Mutating an antibody Fv against a putative transcription factor from Gammaproteobacteria

The target, a putative transcription factor or one domain of it: MVEPEQIKKAFGEVLREERLKAGLSQERLALQCGIDRTFVSMLERGLRQPSLVTLFVVSKELSLSPSELLDQVLADLVNRKALPP

The starting Fv, numbered sequentially along each chain: VH: EVQLQESGPSLVKPSQTLSLTCSVTGDSISIGRLSWIRKFPGNKLEYMGYINSYGLISYHPSLKSRISITRDTSKNQHYLQLSSVTTEDTATYYCANLKNGYWGEGTLVTVSA VL: DIVLTQSPATLSVTPGDSVSLSCRASQSVRNKVHWYQQKSHESPRLLIKYVFILASGIPSRFSGSGSGTDFTLSINSVETEDFGMYFCQQSKAAPATFGGGTKLEIK

The predicted pose of the binder on its target:
């Protein structure tokens, strides 16, 4: 139905937007999440897919529920026309 | 669940400083971004500014010279100060977390001589 | 600032009617538009986020559509509890801004 590359790109864009709204550098977000800055960079560029654990950890550090983060991913996929509304 | 409640004086004289408190309850959970919004007579809403859980502050440019948003994390309270008020600052003031849809009840502040 | 223009300013309907409320942005806000309801003597309530995603507990008679600069909130078969003010809000660019509102009232 939706291509994996489109999901990774959508997640990466949402992660970047929310990180910037939180006022966090990639390094500071990585430190708060207990992951490498390089991994955050790759996630934001759509070069890696997040695990479910990664989703929970990053959403917590961004003060979002995992479902809110996924709602934004769904909205982005609709905007990319990868999913119907 | 998070609950927000505004408090402070309902009447402020022109040229004085409007000071409000937003109390956050419901498990002492980090609220994330806490925003202040006001509603003018005539139903116009204005976004005033925010402070996030990391202490980053952002103000509406038109208010930047007069506004201060701060917090006390030990009390789960956030504060709004708006200096040099005029009658045009009469409004209902809300604290809110817009992303999760949590709004306080709002408090009417009238600026009158 | 991005200006959001809502129309009509007032909409008078009979319960059971279906209605659409318009929100137009002065520049593209992509999918960063949200809708709030405010009833008399209540705080605003989030209805729809990101154009079309219903907030928790919001009935399915509410729906949203649009993209870019033109957005619509639709209410299928208006109920008596739906009367009140409706505001759109954009979160694409700082500062966040609200539309001027549409008052939905009983005919």
């Amino acid at each position: 139905m939706v291509e994996p590359e489109q999901i990774k790109k959508a997640f990466g864009e949402v992660l970047r937007e929310e990180r910037l709204k939180a006022g966090l550098s990639q390094e500071r977000l990585a430190l708060q999440c207990g992951i490498d800055r390089t991994f955050v960079s790759m996630l934001e560029r759509g070069l890696r897919q997040p695990s479910l654990v990664t989703l929970f950890v990053v959403s917590k550090e961004l003060s979002l529920s995992p479902s809110e983060l996924l709602d934004q991913v769904l909205a982005d996929l609709v905007n990319r026309k990868a999913l119907p509304p | 669940e998070v609950q927000l409640q505004e408090s402070g004086p309902s009447l402020v004289k022109p040229s004085q400083t409007l000071s409000l408190t937003c109390s956050v309850t419901g498990d002492s959970i980090s609220i994330g971004r806490l925003s202040w919004i006001r509603k003018f007579p005539g139903n116009k809403l204005e976004y005033m500014g925010y402070i996030n859980s990391y202490g980053l502050i952002s103000y509406h440019p038109s208010l930047k010279s007069r506004i201060s948003i701060t917090r006390d994390t030990s009390k789960n309270q956030h504060y709004l100060q708006l200096s040099s008020v005029t009658t045009e600052d009469t409004a209902t003031y809300y604290c809110a977390n817009l992303k999760n849809g949590y709004w306080g009840e709002g408090t009417l502040v009238t600026v009158s001589a | 600032d991005i200006v959001l223009t809502q129309s009509p300013a007032t909409l008078s309907v009979t319960p059971g009617d279906s209605v659409s409320l318009s929100c137009r942005a002065s520049q593209s806000v992509r999918n960063k538009v949200h809708w709030y309801q405010q009833k008399s003597h209540e705080s605003p309530r989030l209805l729809i986020k990101y154009v079309f995603i219903l907030a928790s507990g919001i009935p399915s008679r509410f729906s949203g559509s649009g993209s870019g600069t033109d957005f619509t909130l639709s209410i299928n078969s208006v109920e008596t509890e739906d009367f009140g003010m409706y505001f759109c809000q954009q979160s694409k660019a700082a500062p966040a801004t609200f539309g001027g509102g549409t008052k939905l009232e009983i005919k």

All structures and effects described here are computed, and none rests on a binding measurement.

What happens when heavy Ile29 is changed to Leu?

Result: Predicted binding is essentially unchanged. Neither side chain at this CDR-H1 position keeps a contact with the target, and the starting design remains the incumbent.

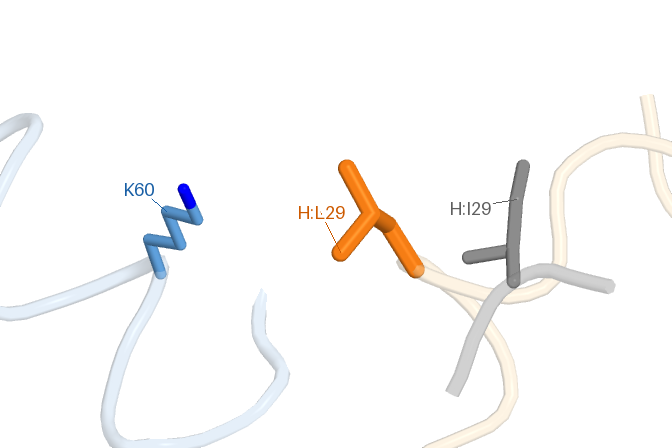
Heavy Ile29 to Leu beside target Lys60, with the old side chain gray, the new one orange and the target blue. Throughout, dashed lines are the polar contacts of just the one model drawn; the discussion ignores those that don't recur across predictions.

What about heavy Gly32 to Lys, heavy Lys99 to Tyr and light Ile53 to Met together?

Result: The mutant ranks higher and becomes the incumbent. In CDR-H3, Lys99 paired with target Glu18 but lay near the like charge of Lys21. Tyr99 instead packs against target Glu68 and Asp71, hydrogen bonding to Asp71 and the backbone of Ser67 and Glu68. Light Met53 extends a contact with target Asp71 to Leu74 and Ala75, while heavy Lys32 only grazes the target. The added packing plausibly helps, though no single mutation can be credited.

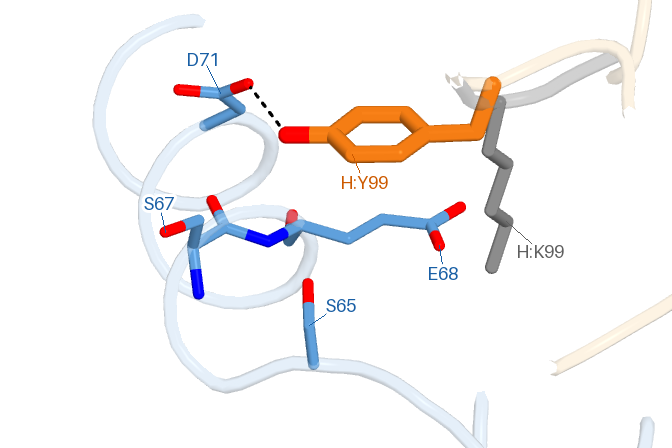
Heavy Lys99 to Tyr, with the old binder laid onto the new pose, near target Ser65, Ser67, Glu68 and Asp71.

How do heavy Arg33 to Asn and light Lys92 to Glu fare?

Result: The calculation disfavors the pair. Both original residues met the target only lightly. Asn33 gains a hydrogen bond to the backbone of target Ser63, but heavy Asn52 and Tyr54 stop packing there, and light Glu92 has no lasting contact. Replacing these positive charges may suit the acidic target surface poorly.

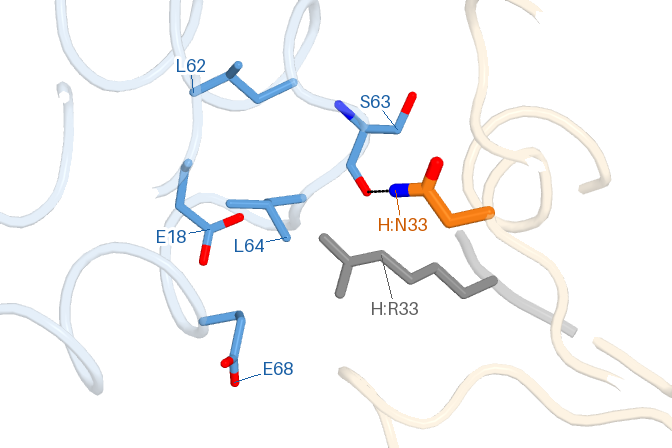
Heavy Arg33 to Asn with target Glu18, Leu62, Ser63, Leu64 and Glu68.

What follows from heavy Tyr54 to Asn, light Tyr50 to Pro and light Ser91 to Asp?

Result: The modelled interface deteriorates sharply. Light Tyr50, in CDR-L2, lay against target Asp71, Gln72 and Ala75 and hydrogen bonded to Gln72. Proline keeps none of this, and nearby light Phe52 loses its grip on the same helix. Heavy Asn54 trades contacts with target Lys60 and Ser63 for a backbone hydrogen bond to Glu61. A new salt bridge from light Asp91 to target Lys21 does not rescue the combination.

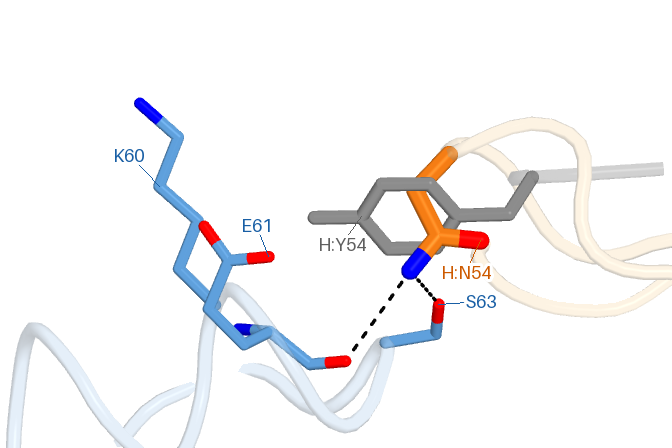
Heavy Tyr54 to Asn with target Lys60, Glu61 and Ser63.

What is the effect of light Phe52 to Leu alone?

Result: Predicted binding is reduced. The CDR-L2 phenylalanine covered target Ala75, Val78 and Pro85, whereas leucine reaches only Val78. This nonpolar patch seems to need the broader ring.

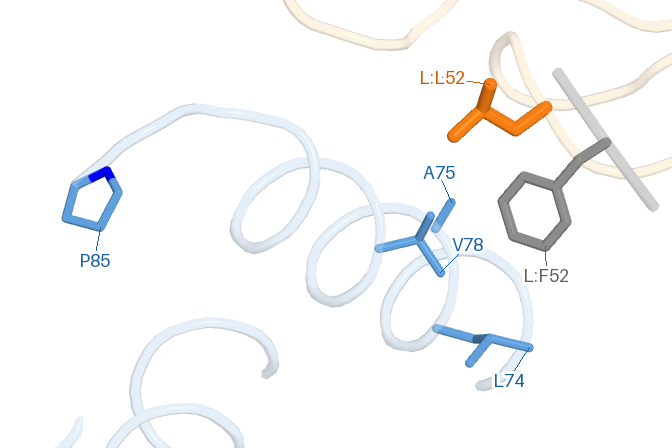
Light Phe52 to Leu with target Leu74, Ala75, Val78 and Pro85.

And light Tyr50 to His?

Result: This mutant ranks lower. Histidine still rests on target Gln72 and Ala75, but gives up the packing against Asp71 and the hydrogen bond to Gln72. Tyrosine's longer reach and hydroxyl probably both matter.

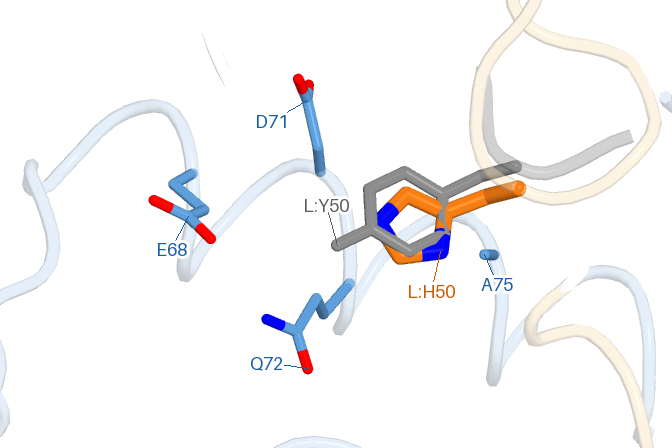
Light Tyr50 to His with target Glu68, Asp71, Gln72 and Ala75.

What does light Asn31 to Val do?

Result: The modelled interface improves, and Val31 is carried forward. In CDR-L1, asparagine touched target Ala75 and hydrogen bonded to its backbone. Valine forgoes that bond but packs against both Ala75 and Asn79, while light Ser67 gains a hydrogen bond to Asn79. Nonpolar contact appears to be worth more here than the original bond.

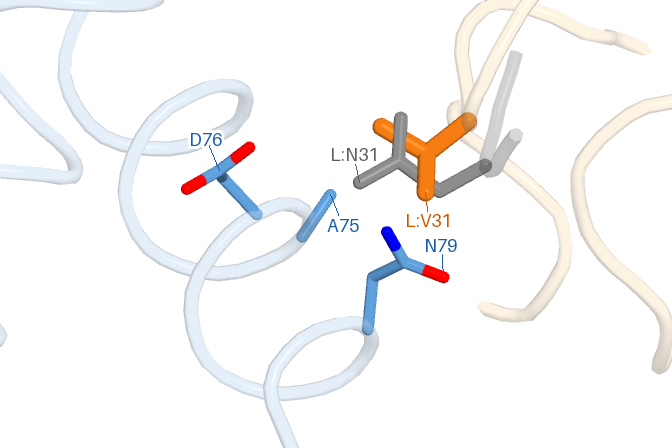
Light Asn31 to Val with target Ala75, Asp76 and Asn79.

How does the design respond to heavy Tyr99 to Ser with light Met53 to Lys?

Result: It ranks far lower. Small Ser99 hardly reaches target Glu68, losing the tyrosine's packing and hydrogen bonds. Lys53 forms a salt bridge with target Asp71 but abandons Leu74 and Ala75. Both mutations strip packing from one helix, a likely cause of the drop.

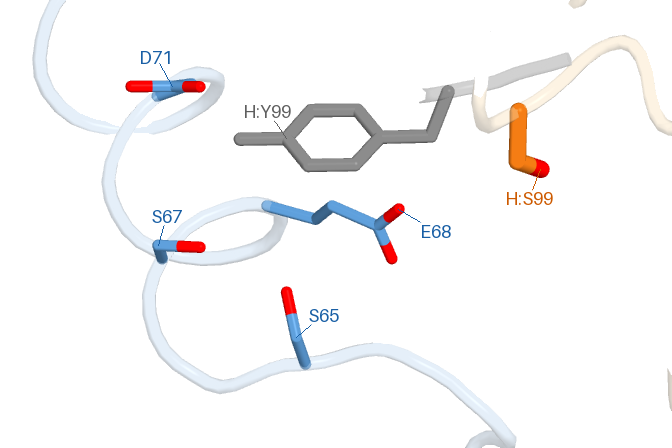
Heavy Tyr99 to Ser with target Ser65, Ser67, Glu68 and Asp71.

What comes of heavy Tyr54 to Asp and light Val31 to Leu?

Result: The calculation favors this mutant, which becomes the incumbent. In CDR-H2, Asp54 replaces packing against target Lys60 and Glu61 with a hydrogen bond to Ser63. Light Leu31 keeps the contact with target Asn79 and shifts from Ala75 to Asp76, and light Phe52 now meets Asn79 too. Either mutation, or both, could account for the gain.

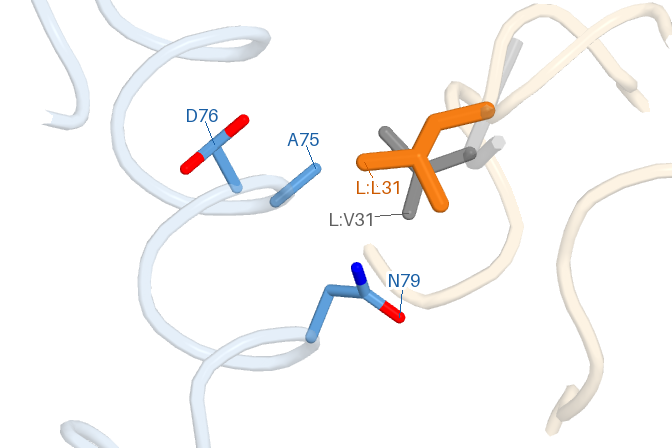
Light Val31 to Leu with target Ala75, Asp76 and Asn79.

Where do heavy Asn52 to Phe, heavy Tyr99 to Phe and light Phe52 to Arg lead?

Result: Predicted binding falls. Heavy Phe52 adds packing against target Ser63 and Leu64. Heavy Phe99 still lies on target Glu68 and Asp71 but, lacking a hydroxyl, loses the tyrosine's hydrogen bonds. Light Arg52 retains target Val78 while losing Ala75 and Asn79, and light Tyr50 loses its hydrogen bonds as well. Together these losses seem to outweigh the new contacts.

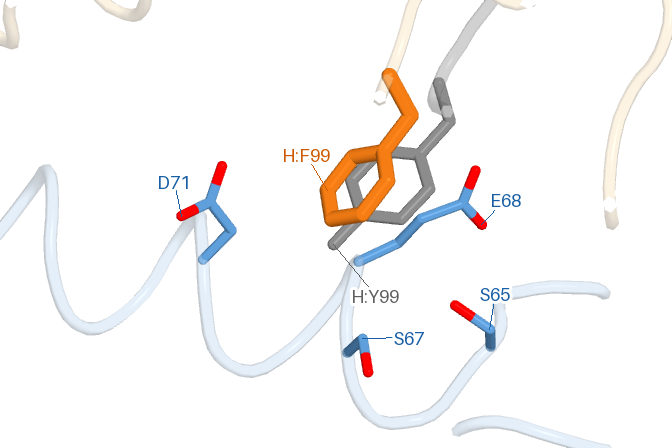
Heavy Tyr99 to Phe with target Ser65, Ser67, Glu68 and Asp71.

What about heavy Leu34 to Ile with heavy Ser58 to Asn?

Result: The ranking stays about the same, and the incumbent is kept. Neither position, in CDR-H1 and CDR-H2 respectively, engages the target before or after. A little extra packing by heavy Lys32 brings no clear benefit.

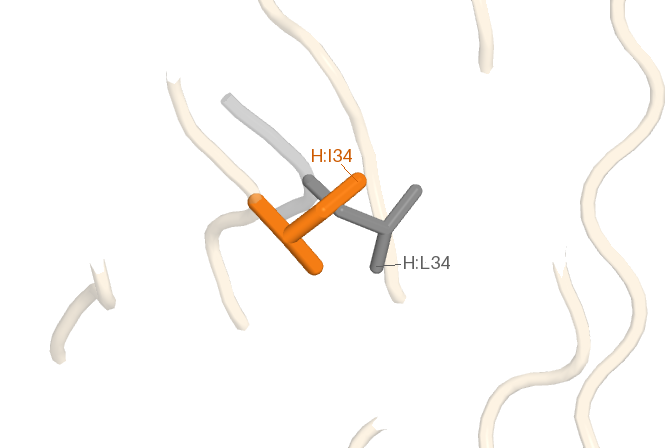
Heavy Leu34 to Ile, with no target residue near enough to draw.

How does light Lys32 to Arg compare?

Result: The mutant is disfavored by the calculation. This CDR-L1 lysine forms a salt bridge with target Glu18 and a hydrogen bond with Gln72, close to the like charge of Lys21. Arginine preserves all of that and adds a salt bridge to Glu17, so the contacts do not explain the decline.

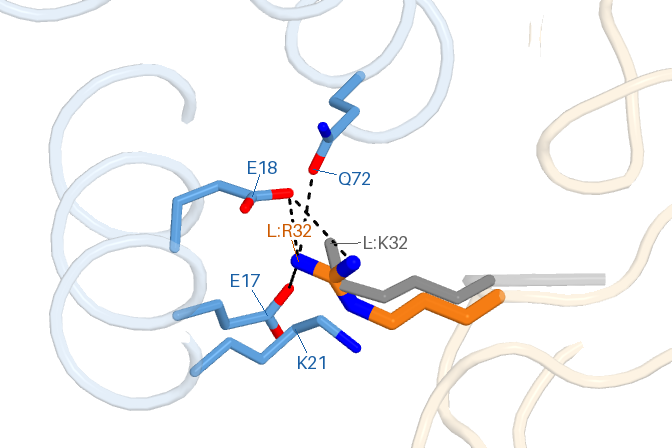
Light Lys32 to Arg with target Glu17, Glu18, Lys21 and Gln72.

What happens with heavy Tyr99 to Trp, light Arg30 to Gly and light Ser91 to Val?

Result: Predicted binding is greatly reduced. Trp99 packs only against target Glu68 and makes none of the tyrosine's hydrogen bonds. Gly30 removes the salt bridges from CDR-L1 to target Glu17 and Asp76. In CDR-L3, Val91 loses the backbone hydrogen bond that Ser91 made to target Lys21. With several anchors gone at once, their shares cannot be separated.

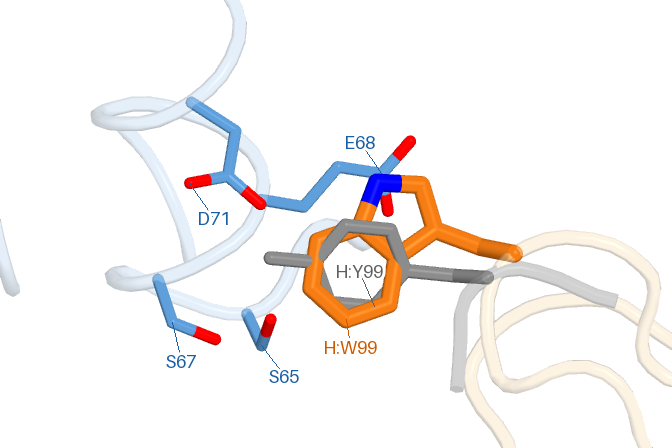
Heavy Tyr99 to Trp with target Ser65, Ser67, Glu68 and Asp71.

What does light Leu31 to Asn do by itself?

Result: The design ranks lower. Asparagine recovers its hydrogen bond to the backbone of target Ala75, but the packing against Asp76 and Asn79 disappears, as does the salt bridge from light Lys32 to target Glu18. Like the earlier valine comparison, this points to a preference for a nonpolar side chain.

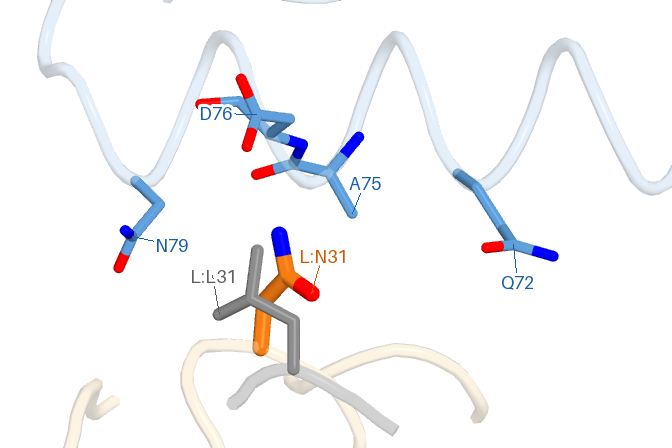
Light Leu31 to Asn with target Gln72, Ala75, Asp76 and Asn79.

And heavy Ile29 to Leu, heavy Arg33 to His and light Leu31 to Asn together?

Result: The modelled interface deteriorates badly. Leu29 again stays clear of the target, and Asn31 again exchanges packing for a hydrogen bond to the backbone of target Ala75. His33 avoids arginine's like-charge approach to target Lys21 but only brushes Ser63, and heavy Tyr99 loses its hydrogen bonds to the target backbone. The drop exceeds that of Asn31 alone, suggesting that His33 contributes, though it is never tested singly.

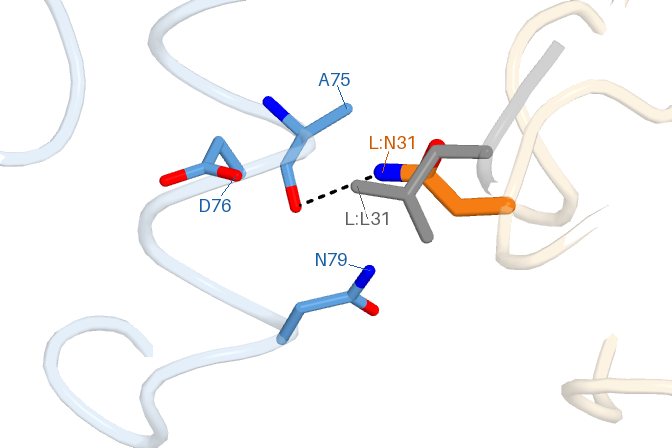
Light Leu31 to Asn with target Ala75, Asp76 and Asn79.

Which design is best overall?

It is the mutant that introduces heavy Asp54 and light Leu31, which ranks far above the start and has a confidently predicted interface. In all, it carries heavy Gly32 to Lys, Tyr54 to Asp and Lys99 to Tyr, and light Asn31 to Leu and Ile53 to Met.

Its sequence: VH: EVQLQESGPSLVKPSQTLSLTCSVTGDSISIKRLSWIRKFPGNKLEYMGYINSDGLISYHPSLKSRISITRDTSKNQHYLQLSSVTTEDTATYYCANLYNGYWGEGTLVTVSA VL: DIVLTQSPATLSVTPGDSVSLSCRASQSVRLKVHWYQQKSHESPRLLIKYVFMLASGIPSRFSGSGSGTDFTLSINSVETEDFGMYFCQQSKAAPATFGGGTKLEIK

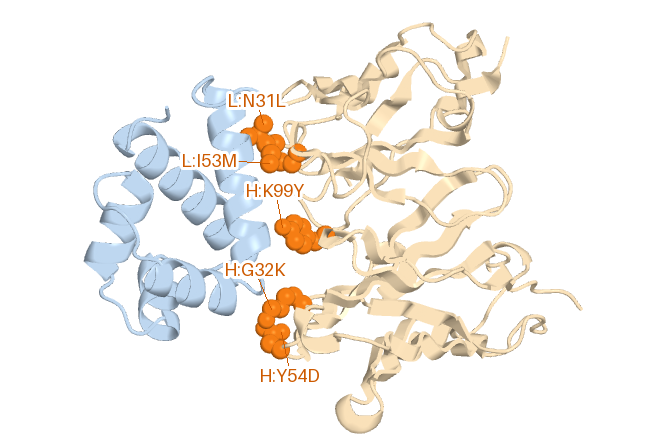
The final complex, with the target pale blue, the binder pale orange and side chains that differ from the start as orange spheres.

What does this target want from a binder?

The predictions favor close packing along the target helix from Ser67 to Asn79. Single mutations support tyrosine at light 50, phenylalanine at light 52 and a nonpolar residue, valine or leucine, at light 31. Combined mutations suggest tyrosine at heavy 99, where it both packs and hydrogen bonds, and methionine at light 53, over target Leu74 and Ala75.

Around this core, the favored design sets light Arg30, Lys32 and Lys49 against target acidic residues, with lysine preferred to arginine at 32. It also retains heavy Arg33, and hydrogen bonds through heavy Asp54 to target Ser63 and light Ser91 to target Lys21.

The calculations argue against shrinking the light-chain rings, replacing heavy Tyr99, or trading packing for an isolated hydrogen bond at light 31. An extra salt bridge is no guarantee of better predicted binding, and conservative changes away from the interface make little difference.